The target was the copper chaperone CopZ.

Target sequence: MSDKLTLNIGGMTCNHCKMKVEKALKTLDGVQDVQINLEAGQADVSYDGSKISESDLKAVVGDAGYEVK

Starting nanobody, numbered sequentially along the chain: QVKLEESGGGSVQTGGSLRLTCAASGRAISRYDVGWFRQAPGKEREFVSGISSSGSPLGYADSVKGRFTISRDNAKNTVDLQMNSLKPEDTAIYYCAANIRPRNPYDDEMYLYWGQGTQVTVSS

Modelled complex:
Amino acid sequence: MSDKLTLNIGGMTCNHCKMKVEKALKTLDGVQDVQINLEAGQADVSYDGSKISESDLKAVVGDAGYEVK
Amino acid sequence: QVKLEESGGGSVQTGGSLRLTCAASGRAISRYDVGWFRQAPGKEREFVSGISSSGSPLGYADSVKGRFTISRDNAKNTVDLQMNSLKPEDTAIYYCAANIRPRNPYDDEMYLYWGQGTQVTVSS
Repeated sequence: MSDKLTLNIGGMTCNHCKMKVEKALKTLDGVQDVQINLEAGQADVSYDGSKISESDLKAVVGDAGYEVK
Repeated sequence: QVKLEESGGGSVQTGGSLRLTCAASGRAISRYDVGWFRQAPGKEREFVSGISSSGSPLGYADSVKGRFTISRDNAKNTVDLQMNSLKPEDTAIYYCAANIRPRNPYDDEMYLYWGQGTQVTVSS
């Protein structure tokens, strides 16, 4: 089953920041796709909700050093 | 952020035992899968053992199976690696590492947070 979440991320202002967020999310079992819109400060994540939760996705971004709004 | 610190390393004779501890601060260790990795001089870092956030072992390297036991203590905010029947080949720097749910628990690139390492030396 595929779930989707749009994360609003503060402090993600450059391509290096985008790459760090994308890499962090992609380490997680259950993440299927990550699309970063740097201009909007958003990450669109497709994931398997039976493996990983919305709160896990938010925590990984926060642990990478970025604010989840 | 979670911060990890290894302790319990040292020098022992072949056949001896050591207990390594990975202590977490900043966040609860209960949120994370934790892996132990080791790196001997001139060699690549290799997986030793892992434990899930729920307390289930994620595996042991074949070279340590039956001799090492991984465990976690969420009340103390630690993950331990009990190392018995130590051999000179176990000599390495041991690192603990964490991520919420690493895609491949055996792959060190899947772990976001790392301790600084603790030296284990096993003499013949």

All structures and changes in binding described here were predicted by computation, and none was measured.

The I100R/L112R variant ranked lower than the starting nanobody. In CDR3, Ile100 had rested against Asp56, Ala59 and Val60 of CopZ, and Leu112 against its Ala24. The substitutions put long, charged side chains on these largely nonpolar helical surfaces, and the complex could no longer be modelled with confidence. Either one could have been responsible.

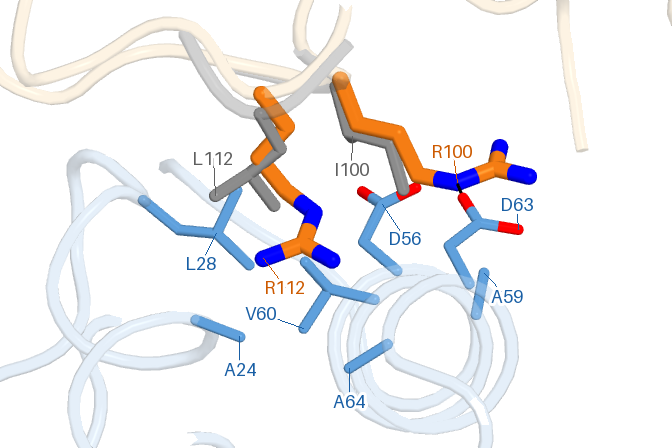
I100R/L112R near target Ala24, Asp56, Ala59 and Val60, with old side chains in gray, new ones in orange and target residues in blue. In every panel, a dashed line is a polar contact in that particular model; a bond that most other predictions lack is treated as absent in the text.

M110Q also ranked below the parent sequence, which was still the starting design. Met110, in CDR3, had only grazed the target's Thr27, yet the more polar glutamine left the binding mode uncertain. So faint a contact did not explain the result.

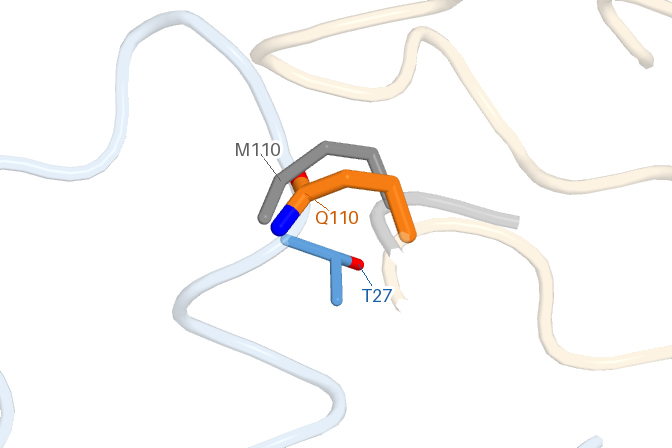
M110Q beside Thr27 of the target.

With R101Y/P102R, the ranking fell. Arg101 of CDR3 had formed a salt bridge and a backbone hydrogen bond with CopZ Asp29, and had both leaned on Lys51 and hydrogen-bonded to its backbone. Pro102 lay just within reach of the target's Thr27 and Asp29. No reliable complex emerged, possibly because tyrosine lacked the positive charge or because the loop lost the rigidity of proline.

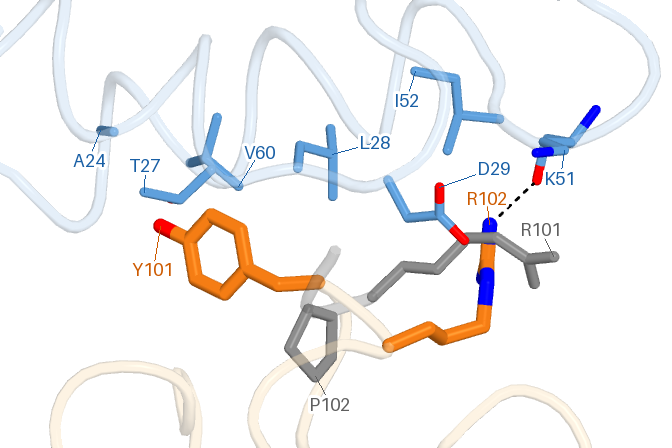
R101Y/P102R near target Thr27, Asp29 and Lys51.

The single substitution R101G ranked lower and gave no dependable binding geometry. Glycine could in principle have kept the backbone hydrogen bond to CopZ Asp29, but it had no side chain to pair with that acid or reach Lys51. The arginine side chain therefore appeared to matter, although added loop flexibility may also have contributed.

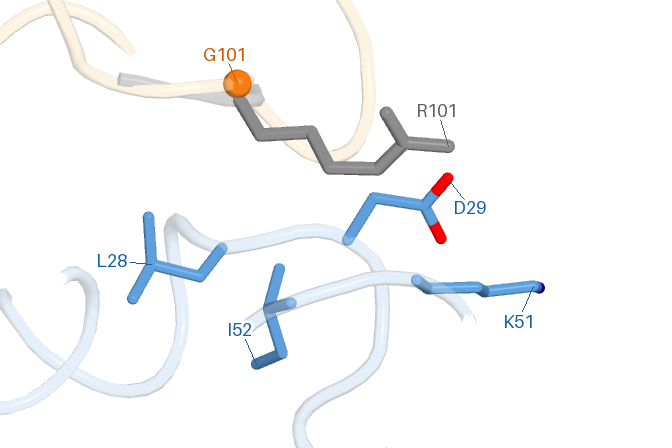
R101G facing Leu28, Asp29, Lys51 and Ile52 of the target.

R27T/R101P ranked below the parent sequence. It removed the salt bridge from Arg27 in CDR1 to CopZ Asp63, together with the one from Arg101 to CopZ Asp29. Proline also lacks a backbone NH and restricts the shape of a loop. The nanobody could not be placed confidently, and the two substitutions could not be judged separately.

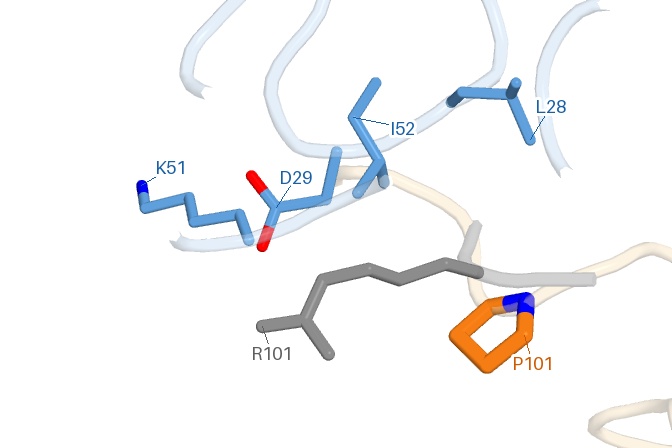
R101P with target Leu28, Asp29, Lys51 and Ile52.

A lower ranking followed N99L/R101K, again without a trustworthy model of the complex. Asn99 of CDR3 had hydrogen-bonded to the target's Thr27, which a leucine side chain cannot do. Lysine preserved the charge at position 101 but offered fewer hydrogen-bond donors than arginine. The pair did not reveal whether either substitution was tolerated alone.

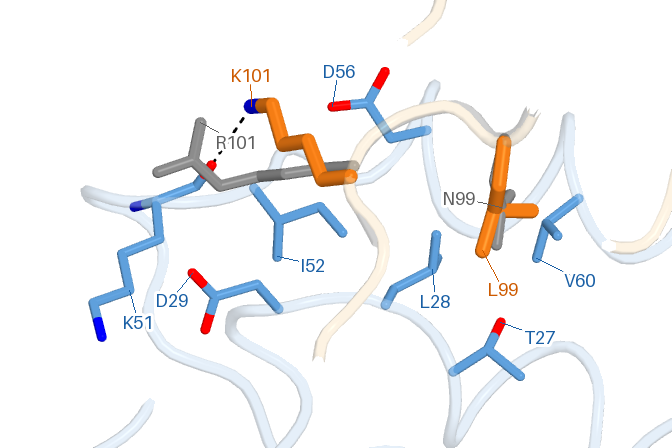
N99L/R101K near target Thr27, Asp29, Lys51 and Asp56.

Y113F ranked higher and became the parent sequence. Removing the hydroxyl from this CDR3 residue cost a hydrogen bond to CopZ Asp63, while the ring stayed against that residue. Elsewhere, Met110 settled onto the target's Thr27, and Arg101 moved its salt bridge from Asp29 to Asp56 and stopped packing against Asp29 and Lys51. The hydroxyl was thus dispensable, and the gain may have come from this rearrangement of the loop.

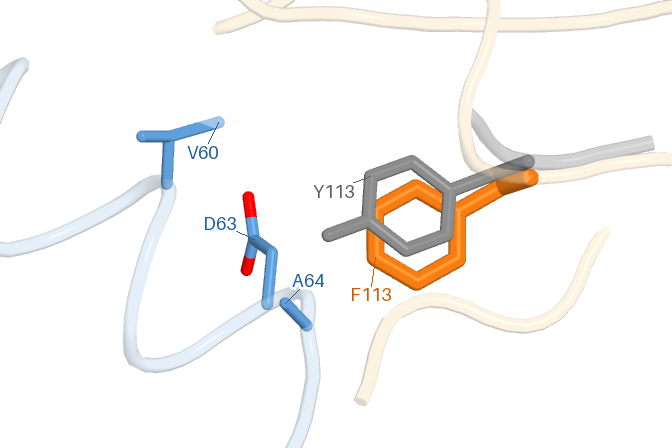
Y113F beside Val60, Asp63 and Ala64 of the target.

R31E/R103Y ranked far lower than the new parent. Arg31 of CDR1 had formed a salt bridge with CopZ Asp56, so glutamate would have set one acid against another. Arg103 of CDR3 had hydrogen-bonded to the target backbone at Lys26, Leu28 and Val31, and its own backbone had bonded to that of Thr27. Arginine suits the exposed carbonyls at the end of a helix, and tyrosine cannot engage several at once. Either loss could have accounted for the absence of a well-defined complex.

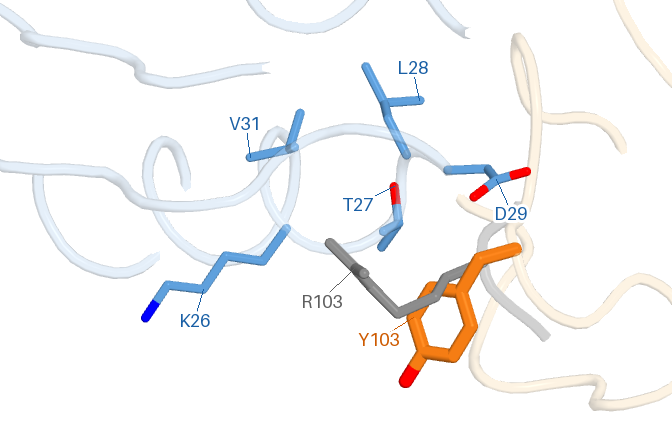
R103Y near target Lys26, Thr27, Leu28 and Val31.

Y32H/R101K ranked above the parent sequence and was carried forward. In CDR1, His32 kept the hydrogen bond that tyrosine had made to CopZ Asp63. Lys101 reproduced the arginine's contacts with the target: hydrogen bonds to the backbone of Asp29 and Lys51, packing on Ile52 and the salt bridge to Asp56. These unchanged contacts did not explain the gain. Lysine was evidently acceptable here, so the earlier N99L/R101K result may have reflected the leucine or the different parent.

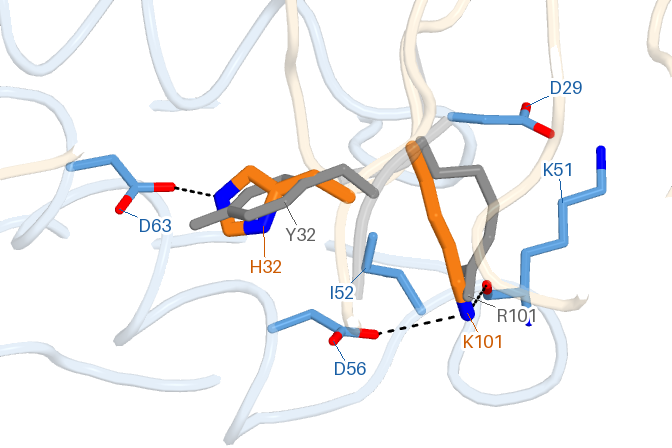
Y32H/R101K with target Asp29, Lys51, Ile52, Asp56 and Asp63.

The ranking rose with I100R/F113R, which replaced the parent sequence. Arg100 still lay against CopZ Asp56 and Ala59, and it gave up contact with Val60 while adding a salt bridge to Asp56. Arg113 rested on the target's Asp63, as phenylalanine had. Leu112 extended its packing to Val60 and Asp63, whereas the nanobody's Arg27 lost its salt bridge to Asp63. Extra positive charge plausibly suited this acidic helix, though neither substitution could be credited alone. The result also cast suspicion on L112R in the first variant.

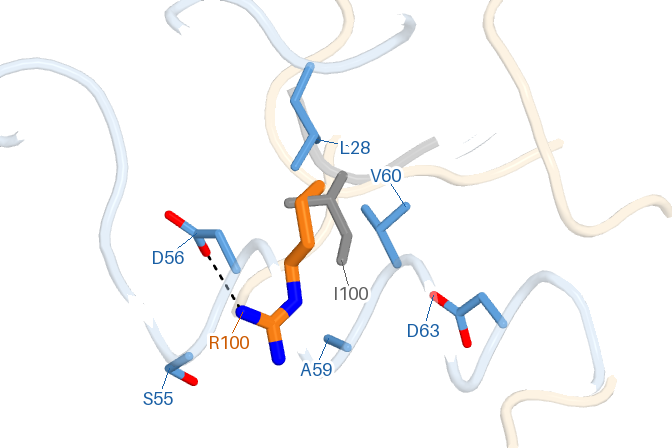
I100R facing Asp56, Ala59 and Val60 of the target.

E109Q/L112K ranked far below the parent. Glu109, in CDR3, had made only marginal contact with CopZ Lys23 and Thr27, while Leu112 had covered Ala24, Val60 and Asp63. No convincing binding mode was found. Lysine probably fitted this mostly nonpolar patch poorly, although removing an acid near the target's Lys23 may also have been costly.

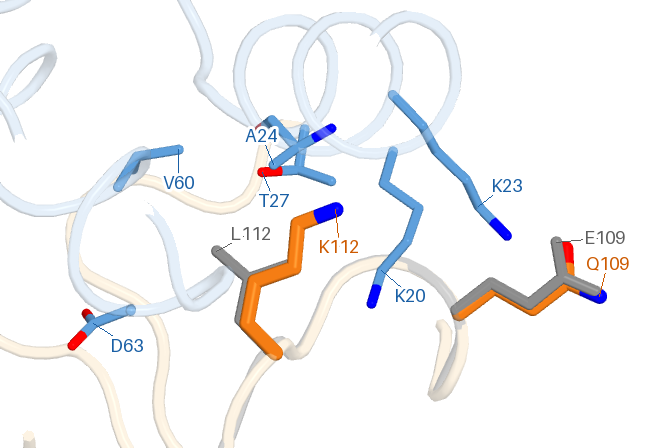
E109Q/L112K, laid onto the pose of the parent sequence, near target Lys23, Ala24, Thr27, Val60 and Asp63.

N99A/R100H ranked higher and was adopted as the parent sequence. Ala99 gave up the hydrogen bond to CopZ Thr27 and made no persistent contact with the target. His100 replaced the salt bridge to Asp56 with a hydrogen bond and stayed against Asp56 and Ala59. Lys101 left the target's Lys51 and Ile52 to lie against Asp56, with which it formed a salt bridge, and Leu112 lost contact with Val60. The smaller side chains may have let the loop seat Lys101 better at Asp56.

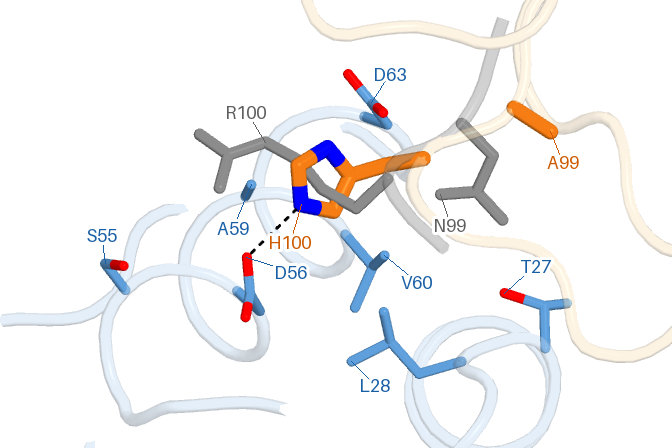
N99A/R100H near target Thr27, Asp56, Ala59 and Val60.

H32Y/H100R ranked about level with the parent sequence, which was retained. Tyr32 kept the hydrogen bond to CopZ Asp63 and added packing against it. Arg100 restored a salt bridge to Asp56 and remained on Ala59, while Lys101 regained the target's Lys51 backbone and Ile52. These additions brought no clear predicted benefit. Unless the two substitutions offset each other, both positions accepted either residue.

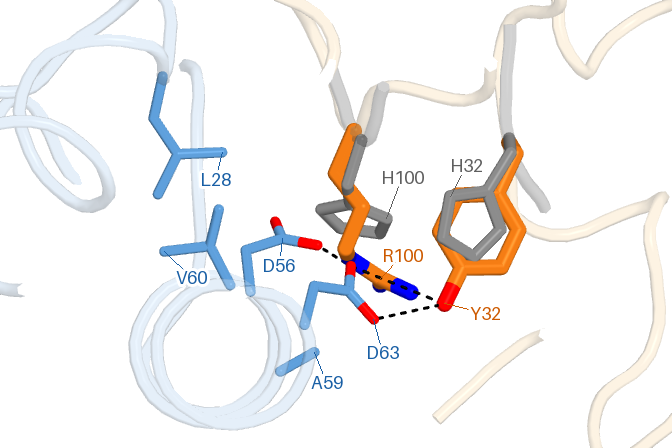
H32Y/H100R with Asp56, Ala59 and Asp63 of the target.

For P102Y/R113Y, the ranking was far lower and the placement of the nanobody was unresolved. Pro102 had scarcely met CopZ Thr27 and Asp29, and Arg113 had lain against Asp63. Tyrosine had been compatible with position 113 in the starting design, although it had ranked below phenylalanine there. Proline may have been holding Lys101 and Arg103 in position, but its loss was not separated from the loss of charge at 113.

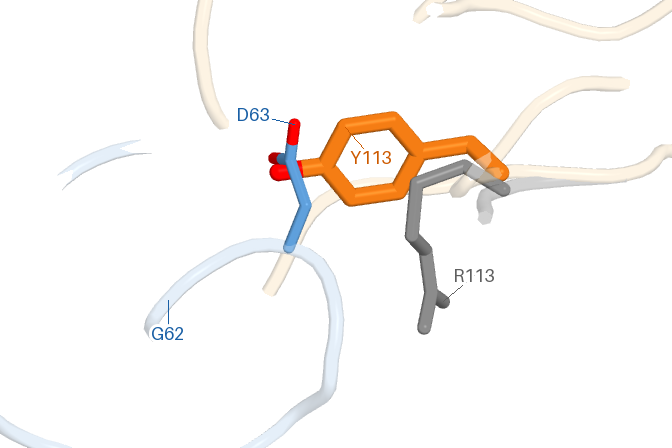
R113Y, laid onto the pose of the parent sequence, beside target Gly62 and Asp63.

P102K/L112V likewise ranked far lower, with no credible model of the complex. Valine kept position 112 nonpolar but was shorter than the leucine that had spanned CopZ Ala24 and Asp63. Lysine at 102 might have complemented the target's nearby Asp29, but it removed the constraint of the proline ring. Every variant lacking Pro102 had ranked lower, consistent with a role in loop shape, though each had carried a second substitution.

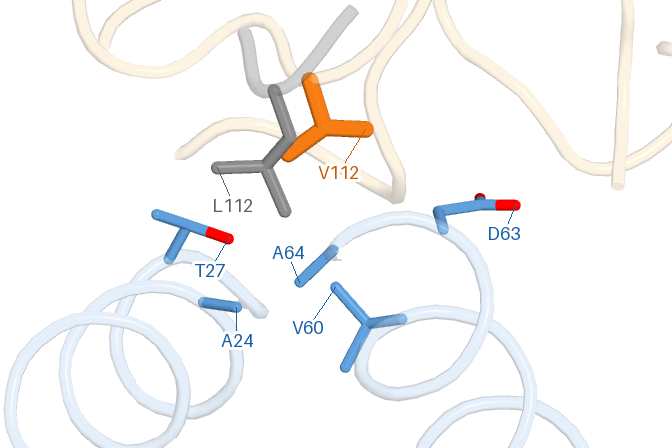
L112V near target Ala24, Val60 and Asp63.

K101R/L112N ranked far below the parent sequence. Arg101 retained the backbone hydrogen bond to CopZ Asp29 and the salt bridge to Asp56, and it traded packing on Asp56 for a hydrogen bond to the Lys51 backbone. Asn112 touched the target's Ala24 and Asp63, as leucine had. The contacts alone therefore explained little. Because arginine had served at 101 in earlier parents, the likelier cause was a polar amide placed against a nonpolar surface.

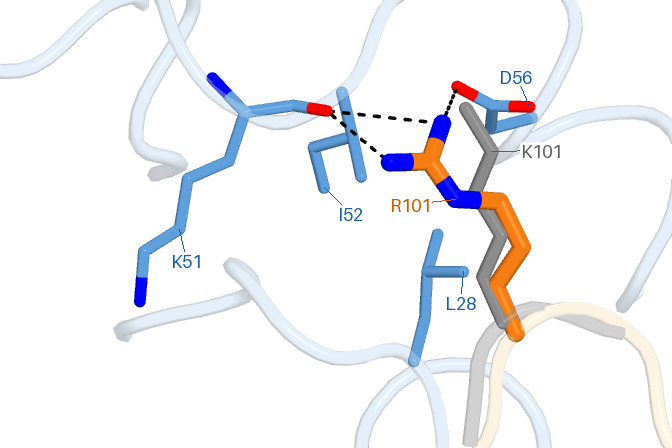
K101R with Leu28, Lys51, Ile52 and Asp56 of the target.

On its own, L112R ranked far lower. Arg112 kept contact with CopZ Ala24 but left Asp63 and came to lie against Lys23, bringing like charges together. This variant isolated the cost of replacing Leu112 with arginine. Repulsion probably contributed, but a loss of well-fitted nonpolar packing would also accord with the lysine, valine and asparagine variants.

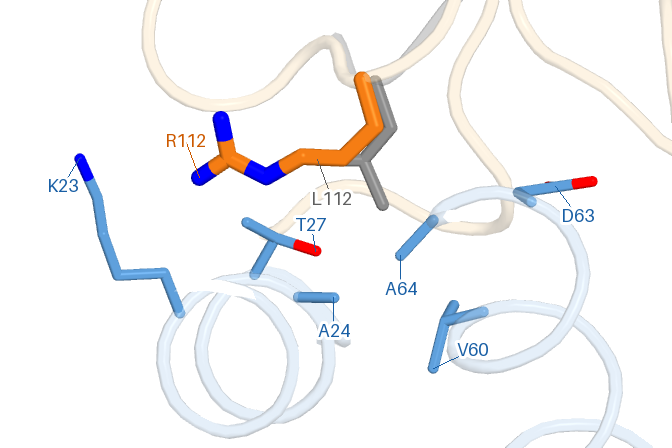
L112R near target Lys23, Ala24 and Asp63.

The reversion A99N ranked far lower than the parent sequence. Asn99 recovered its hydrogen bond to CopZ Thr27, Arg103 gained packing on that residue, and Leu112 returned to Val60. However, Lys101 lost both its packing and its salt bridge at the target's Asp56. Alanine was thus strongly preferred in this background despite making no steady contact, perhaps because its small size let the loop bring Lys101 to Asp56.

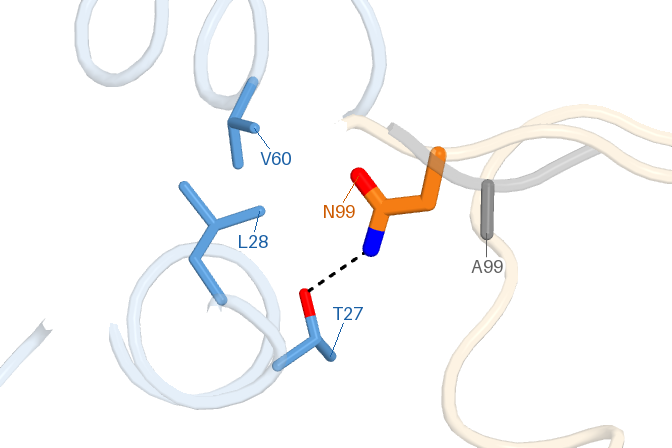
A99N beside Thr27, Leu28 and Val60 of the target.

The best design overall was the one obtained with N99A/R100H. It differed from the starting nanobody by Y32H/N99A/I100H/R101K/Y113R and ranked far higher in predicted binding, with an interface modelled at moderate confidence.

Final sequence: QVKLEESGGGSVQTGGSLRLTCAASGRAISRHDVGWFRQAPGKEREFVSGISSSGSPLGYADSVKGRFTISRDNAKNTVDLQMNSLKPEDTAIYYCAAAHKPRNPYDDEMYLRWGQGTQVTVSS

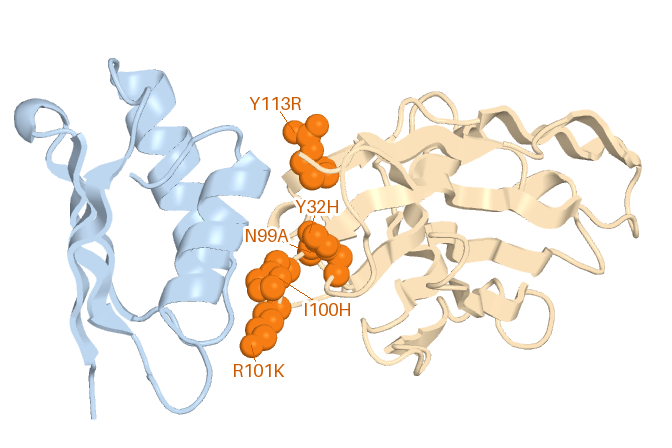
The final complex, with CopZ in pale blue, the nanobody in pale orange and side chains that differ from the start as orange spheres.

Overall, the predictions favored a binder that met the acidic helix of CopZ with basic or hydrogen-bonding side chains. At the target's Asp56, they favored lysine or arginine at nanobody position 101 and histidine or arginine at 100, which also covered Ala59. At Asp63, histidine or tyrosine at 32 supplied a hydrogen bond, and position 113 supplied packing without needing a hydroxyl. Arg103 bound the target backbone from Lys26 to Val31, although it was never varied alone. The preferred nonpolar contacts were Leu112 on the target's Ala24 and Met110 on its Thr27, supported by a small alanine at 99 and probably by proline at 102.

The predictions disfavored glycine at 101, glutamine at 110, asparagine at 99 in the final background and arginine at 112, next to the target's Lys23. Paired substitutions also argued, less directly, against other charged, polar or shorter residues at 112, an acid at 31, and replacing Pro102 or Arg103. An added hydrogen bond was no assurance of stronger predicted binding, particularly when it came with a loss of contact at CopZ Asp56.